# Fitting a nanobody to a sigma-70 region 4 domain protein

The surface this nanobody covers is a stretch of helices rich in histidine and glutamate, flanked by loops. It belongs to an RNA polymerase sigma-70 region 4 domain-containing protein.

Target sequence: MDTVGAELHAFLIQLGKKPDCVSHKTAHYVEHILHLLSADDEETLLHFYGIFGHRQETLKSLADERKISMEELAAQIAKHLRQLAITPEWQMVKNLIHPQ

Starting nanobody: EVQLVESGGGLVQPGGSLRLSCAASGRTLSDYVFAWFRQAPGQEREFVAGIRWSYGRTLYADSVRGRFTNSRDNSKNTLYLQMNSLRAEDTAVYYCAALDILKGGLFEEDGSYDYWGQGTLVTVSS

Predicted starting complex, target first:
Amino acid sequence: MDTVGAELHAFLIQLGKKPDCVSHKTAHYVEHILHLLSADDEETLLHFYGIFGHRQETLKSLADERKISMEELAAQIAKHLRQLAITPEWQMVKNLIHPQ
Amino acid sequence: EVQLVESGGGLVQPGGSLRLSCAASGRTLSDYVFAWFRQAPGQEREFVAGIRWSYGRTLYADSVRGRFTNSRDNSKNTLYLQMNSLRAEDTAVYYCAALDILKGGLFEEDGSYDYWGQGTLVTVSS
């Protein structure tokens, strides 16, 4: 698995499982990162990962709601993760969660 | 600690409008999700609208979508619920509530919220 979106993906999974794994500052930056997407794409990620108070939904449920296949939705999610992972905002979050 | 005080409730005719206010006080209010809930007599408290931190993106219960607008004035630390096209079924005590973004509860569930106002009564009646 390469690399550019994978770290962000793993982080968002962790955030969904344990919201207090980050500081409030970090949470605010993550929120700003998600806002780089359209409202609909952000909503998809919020529910896919179950973060910031959103109920986690399965890939199938989200795909059915959007009237696309699970494979198409997974590809969209992966694309958005790669797009977000190259942002300066994500680099800031990485520094906050991996402090020196 | 967050303290919340609602105001603006009253009697209004069906089809009318009303704006509720929730004055919030406490440190670092930006660390909280704020929401409006309501409770009609003999019923469970239900979610009405919630605001995430991000630029006023708001989620609404289906029953109020298109009629209610949730907003925040950061300079006054006040939340507003603009209620339009009111119906008899909107009659309830309205509460505002706050949830720390790190707590991990579901924002549509009243049990997730640690801080509550005392409520303001809205009556929609002819």

Every structure and binding change here is a computational prediction, not an observation. Numbering runs sequentially along each chain, without an antibody scheme. Each candidate makes replacements in the binding loops (CDRs) of the baseline, the best design so far.

## CDR3 and the target's Gly53 loop

Binder Leu106 rests against target Arg55, and binder Phe107 shares a backbone hydrogen bond with target Gly53. What happens to binding with L106V/F107M?

Result: Predicted binding increases greatly, and both replacements enter the baseline. Both contacts survive, and Met107 also packs against Gly53. Flexible methionine may follow this loop better than a rigid ring, though Val106 could share the credit.

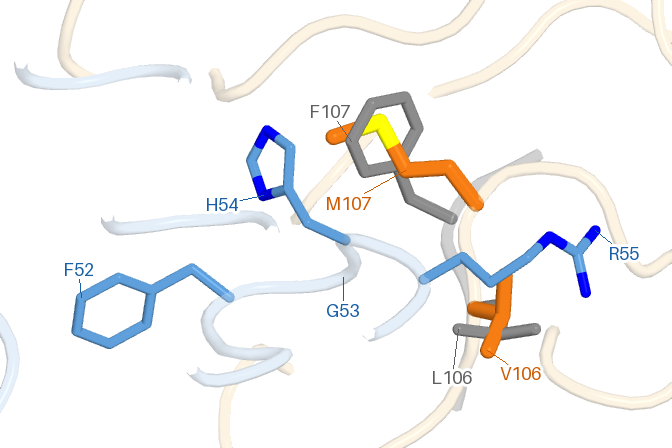
L106V/F107M beside target Gly53 and Arg55, with old side chains gray, new ones orange and target residues blue. These views use one predicted model apiece and draw its polar contacts as dashes; a bond that most other predictions lack is treated as absent in the text.

## CDR2, CDR3 and the target's helices

Binder Arg52 forms a salt bridge with target Glu31, to which binder Ser54 hydrogen-bonds. Is there any binding penalty from R52K/S54A?

Result: Yes, a large predicted one, with no reliable bound structure. Alanine lacks serine's hydroxyl and lysine offers fewer hydrogen bonds than arginine, which may leave Glu31 poorly partnered.

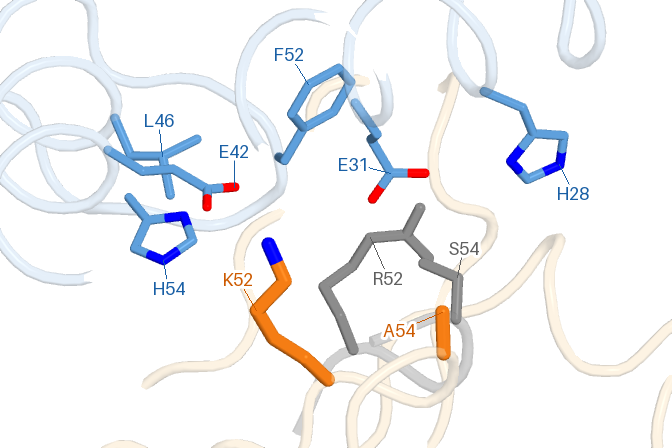
R52K/S54A overlaid on the baseline pose near target Glu31 and Glu42.

Binder Tyr55 lies against target Glu31 and His35, while binder Gly105 and Glu108 graze the target's Gly53 loop. Would I regret ordering Y55T/G105R/E108T?

Result: Probably; predicted binding gets much worse. The complex is too uncertain to show which replacement is responsible.

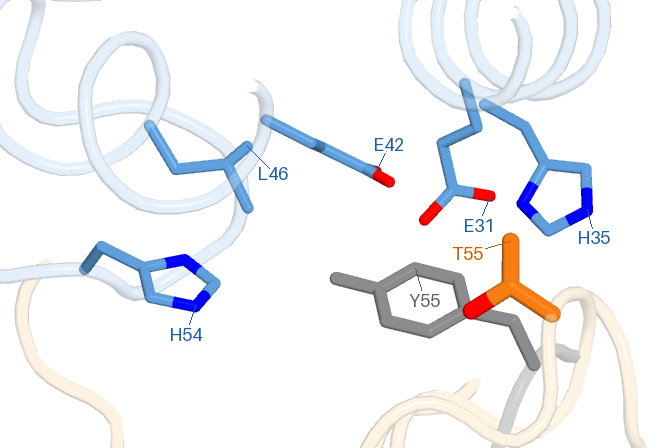
Y55T near target Glu31 and His35.

Binder Ile101 touches target His24, binder Leu102 meets target Asp20 and Val22 through His24, and binder Val106 meets target Arg55. Does I101L/L102W/V106Y affect binding?

Result: It seems to: modelled binding weakens sharply, and the nanobody has no convincing placement. Two new aromatic side chains may be too bulky here.

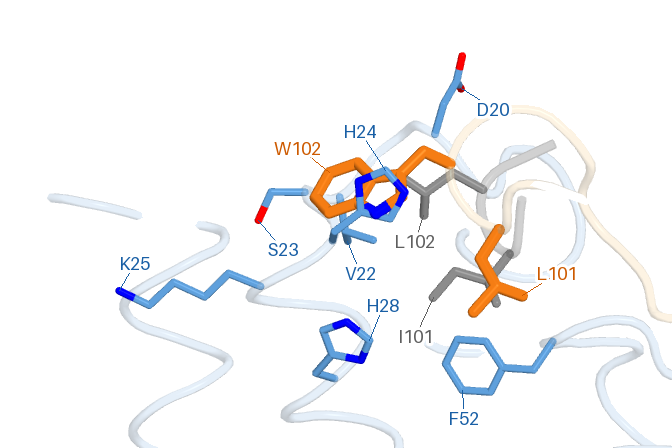
I101L/L102W overlaid on the baseline pose near target Asp20 and His24.

Binder Tyr55 still contacts target Glu31 and His35, binder Gly105 skims target Gly53, and binder Asp110 has no lasting contact. Does Y55T/G105R/D110P bind more tightly or more loosely than the baseline?

Result: More tightly, by prediction, and all three are carried forward. Thr55 keeps the His35 contact, Arg105 only skims Gly53, and Pro110 finds no steady partner. Binder Arg57 gains packing on target His35 and Glu42, binder Ile101 trades target His24 for Phe52, and binder Leu102 leaves target Asp20.

Y55T/G105R fares badly alongside E108T, so the difference lies in keeping Glu108, adding Pro110, or both. Proline might help by stiffening CDR3.

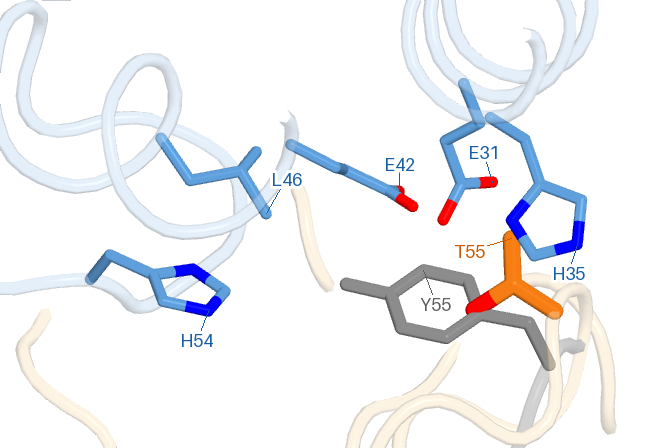
Y55T with target Glu31, His35 and Glu42.

Binder Thr55 touches target His35, and binder Arg57 spans target His35 and Ala39 to form a salt bridge with Glu42. Binder Met107 holds target Gly53 and His54. What does T55P/R57G/M107L do to binding?

Result: Computed binding drops steeply, leaving no trustworthy complex. Glycine cannot make the salt bridge, and together with proline it may reshape CDR2.

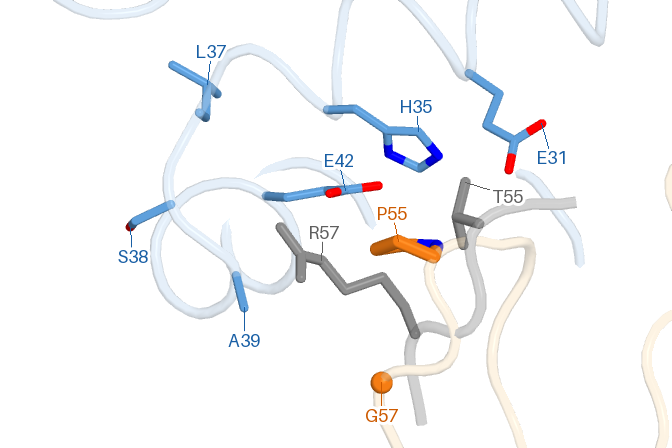
T55P/R57G near target His35, Ala39 and Glu42.

## Around target His24 and Phe52

Binder Ser30 brushes target His28 and Glu31, while binder Asp100 hydrogen-bonds to target His24. Does S30H/D100H carry a penalty?

Result: Yes, a heavy one is predicted, and the binding arrangement is unresolved. Histidine may be a poor substitute for the carboxylate that pairs with His24.

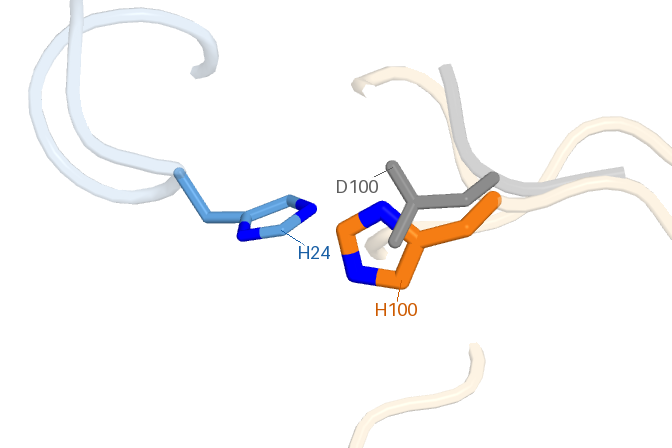
D100H overlaid on the baseline pose beside target His24.

Binder Arg57, Ile101 and Val106 contact target Glu42, Phe52 and Arg55, respectively. Is R57T/I101F/V106L an order I'd regret?

Result: Probably; modelled binding is far worse. Thr57 hydrogen-bonds to Glu42, Leu106 keeps Arg55, and Phe101 adds target His24, Ala27, His28 and Glu31. Broader contact need not be better: the lost salt bridge or a greasy ring among polar groups may outweigh it.

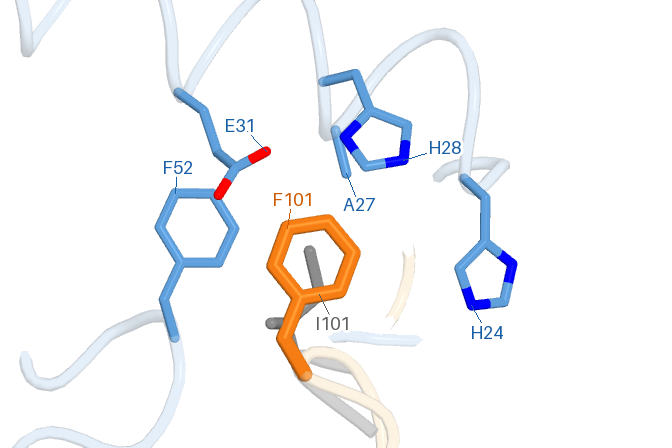
I101F among target His24, Ala27, His28, Glu31 and Phe52.

Binder Thr55 sits against target His35, and binder Ile101 against target Phe52. Does T55Y/I101F make a difference?

Result: Apparently so: predicted binding weakens greatly. Both rings reach more of the target, but binder Arg52 loses its salt bridge to target Glu42, and binder Ser54 its hydrogen bond to target Glu31. The added bulk may displace these polar pairs.

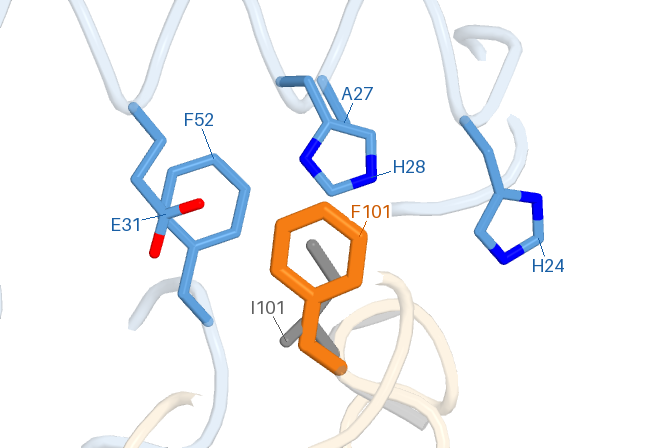
I101F near target His24, His28 and Phe52.

Binder Arg52 pairs with target Glu31 and Glu42, binder Arg57 also pairs with Glu42, and binder Ile101 touches target Phe52. Is R52L/R57T/I101K tighter or looser than the baseline?

Result: Much looser in the prediction, with no dependable pose. Removing both arginines probably deprives this acidic patch of its countercharges.

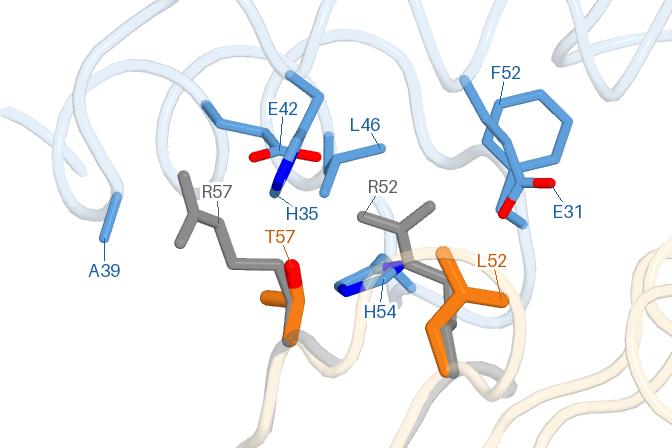
R52L/R57T overlaid on the baseline pose near target Glu31 and Glu42.

## CDR1 and the rim of the interface

Binder Ser30 lightly touches target His28 and Glu31, while binder Asp31 rests on target His24 and hydrogen-bonds to His28. What happens with S30R/D31L?

Result: Predicted binding decreases greatly. Arg30 stays peripheral, and Leu31 keeps the His24 contact but loses the hydrogen bond, a plausible cause of the decline.

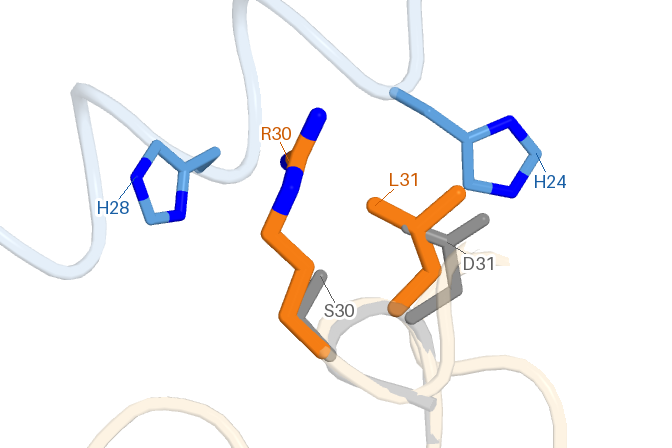
S30R/D31L beside target His24 and His28.

Binder Leu59 just reaches target Glu43 and His47, and binder Asp100 hydrogen-bonds to target His24. Any cost from L59R/D100R?

Result: Yes, a large computed cost, and the nanobody cannot be placed with confidence. As with D100H, losing the acidic partner of His24 is a suspect, though neither candidate isolates it.

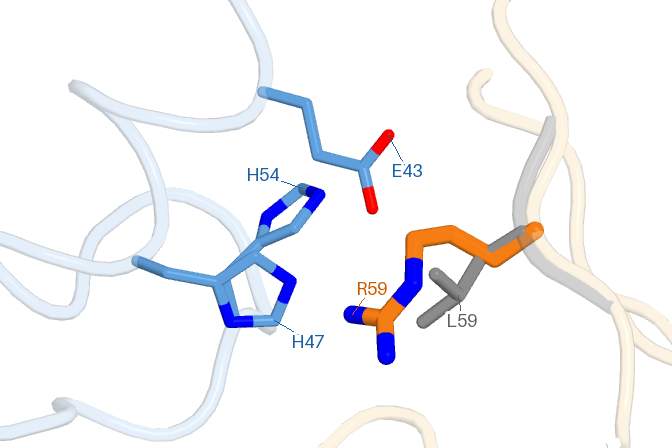
L59R overlaid on the baseline pose near target Glu43, His47 and His54.

Binder Lys103 and Arg105 make only glancing contact with target Pro19 and Gly53, respectively. Would I regret K103E/R105Y?

Result: Probably; expected binding is much worse. The new side chains remain marginal, so their contacts do not explain it. The effect may be indirect: binder Ile101 shifts from target Phe52 to His24, and binder Leu102 loses target Pro19 and Val22.

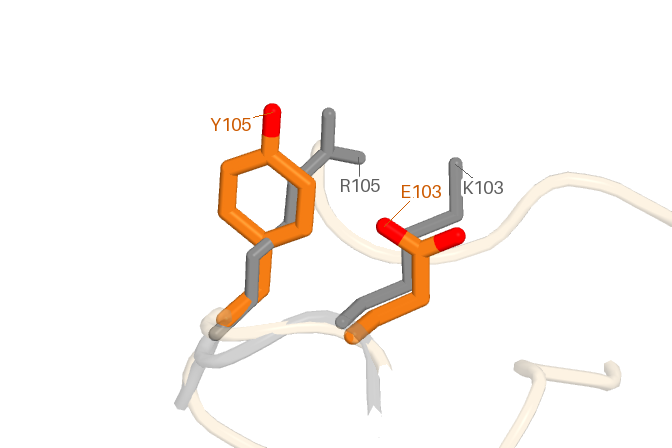
K103E/R105Y, with no target residue close enough to draw.

## From target His35 to the flanking loops

Binder Thr55 leans on target His35, and binder Val106 on target Arg55. Does T55Y/V106T affect binding?

Result: It seems to: predicted binding weakens. Tyr55 adds target Glu31 and a hydrogen bond to target His32, and Thr106 keeps Arg55. However, binder Ser54, Arg57 and Met107 respectively lose the hydrogen bond to target Glu31, packing on His35 and packing on Gly53, which may outweigh the gains.

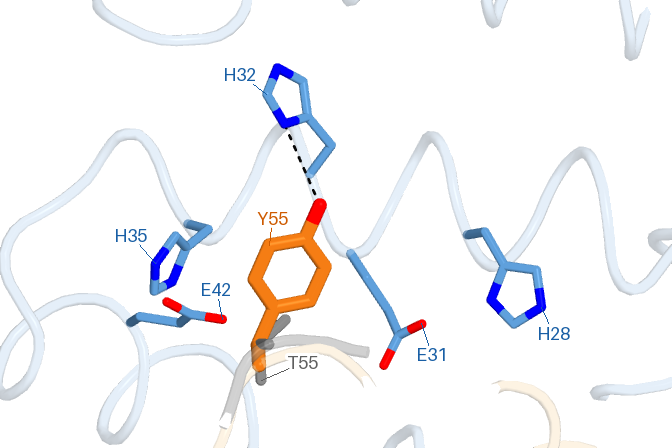
T55Y beside target Glu31, His32 and His35.

Binder Arg57 forms its salt bridge with target Glu42, while binder Leu59 grazes target Glu43 and His47. Does R57Y/L59N bind more tightly or more loosely?

Result: Neither; it is predicted to bind about as well, and the baseline stays. Tyr57 lies against target Glu42, Glu43, Leu46 and His54, and Asn59 brushes that histidine. Binder Ser30 gains a hydrogen bond to target His28, and binder Arg52 adds packing on target Glu31 and Phe52. These gains may offset the missing salt bridge.

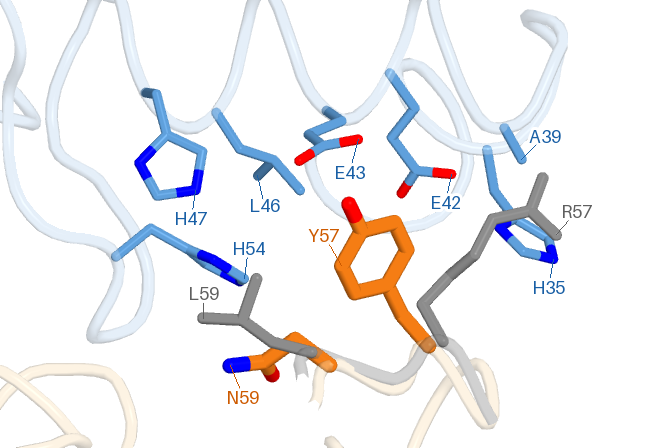
R57Y/L59N near target Glu42, Glu43, Leu46 and His54.

Binder Thr55 contacts target His35, and binder Met107 lies along target Gly53 and His54. What happens when T55Y/M107F restores the starting residues?

Result: Modelled binding falls sharply. Phe107 keeps methionine's contacts and Tyr55 adds target Glu31, but binder Arg57 loses target His35 and binder Leu102 loses target Pro19 and Val22. The rings may shift how the nanobody sits.

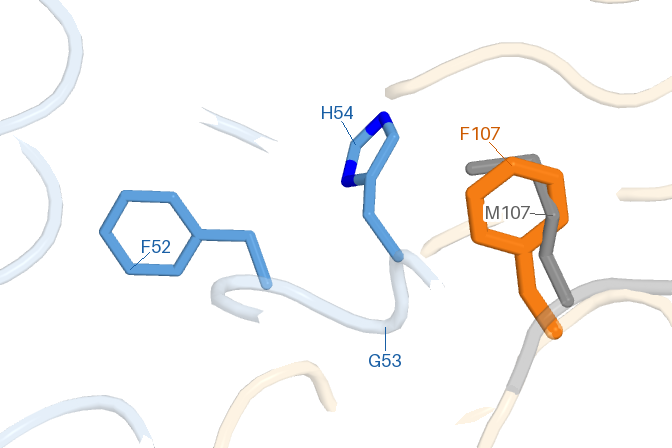
M107F beside target Phe52, Gly53 and His54.

Binder Asp31, Ser54 and Arg57 make polar bonds to target His28, Glu31 and Glu42, respectively. Is there a penalty for D31R/S54N/R57K?

Result: Yes, a severe predicted penalty, without a credible bound structure. Disturbing these pairings together, one by charge reversal, is probably too much.

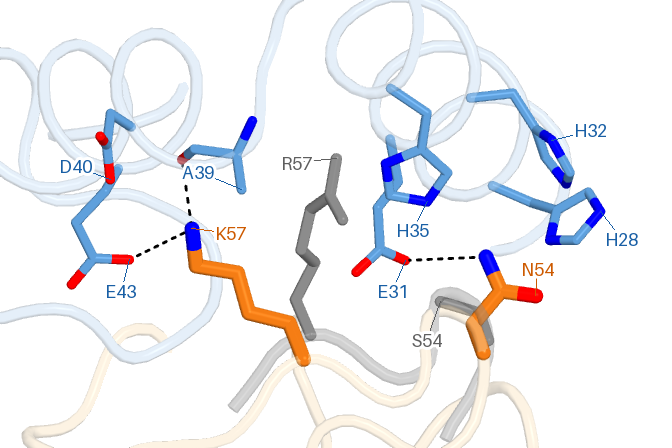
S54N/R57K near target Glu31, His35 and Ala39.

Binder Ile101 touches target Phe52, binder Leu102 nestles among target Pro19, Val22, His24 and Ala27, and binder Arg105 skims target Gly53. Would I regret ordering I101M/L102Y/R105I?

Result: Probably; computed binding is far worse, and no clear pose emerges. Like tryptophan earlier, tyrosine may fit leucine's site poorly, though other replacements accompany both.

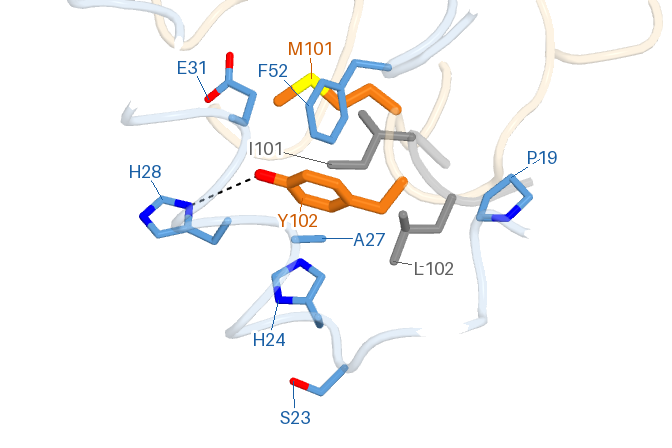
I101M/L102Y overlaid on the baseline pose near target Pro19, His24 and Phe52.

## The whole interface

The best design is Y55T/G105R/L106V/F107M/D110P. It is predicted to bind far better than the starting nanobody, and its interface is modelled with confidence.

Final sequence: EVQLVESGGGLVQPGGSLRLSCAASGRTLSDYVFAWFRQAPGQEREFVAGIRWSTGRTLYADSVRGRFTNSRDNSKNTLYLQMNSLRAEDTAVYYCAALDILKGRVMEEPGSYDYWGQGTLVTVSS

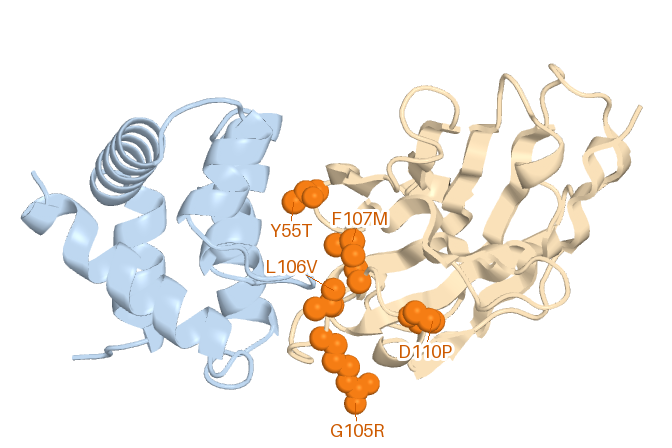
The final complex, with the target pale blue, the binder pale orange and side chains that differ from the start as orange spheres.

Every candidate combines replacements, so preferences at single positions are inferences. Along the helices, the predictions favor matched polar partners: binder Asp31 and Asp100 for target His28 and His24, and binder Arg52 and Ser54 for the target's acidic Glu31 and Glu42 patch. Binder Arg57 also serves Glu42, although tyrosine does about as well there alongside L59N. Small Thr55 suffices against target His35.

In CDR3, the predictions favor aliphatic side chains: Ile101 on target Phe52, Leu102 by target Pro19 and Val22, Val106 on target Arg55, and Met107 on target Gly53 and His54. The backbone hydrogen bond to Gly53 and a salt bridge from binder Glu109 to target Arg55 complete that edge.

The combinations to avoid, by these predictions, put aromatic rings at those aliphatic positions or strip the polar partners from the target's histidines and glutamates.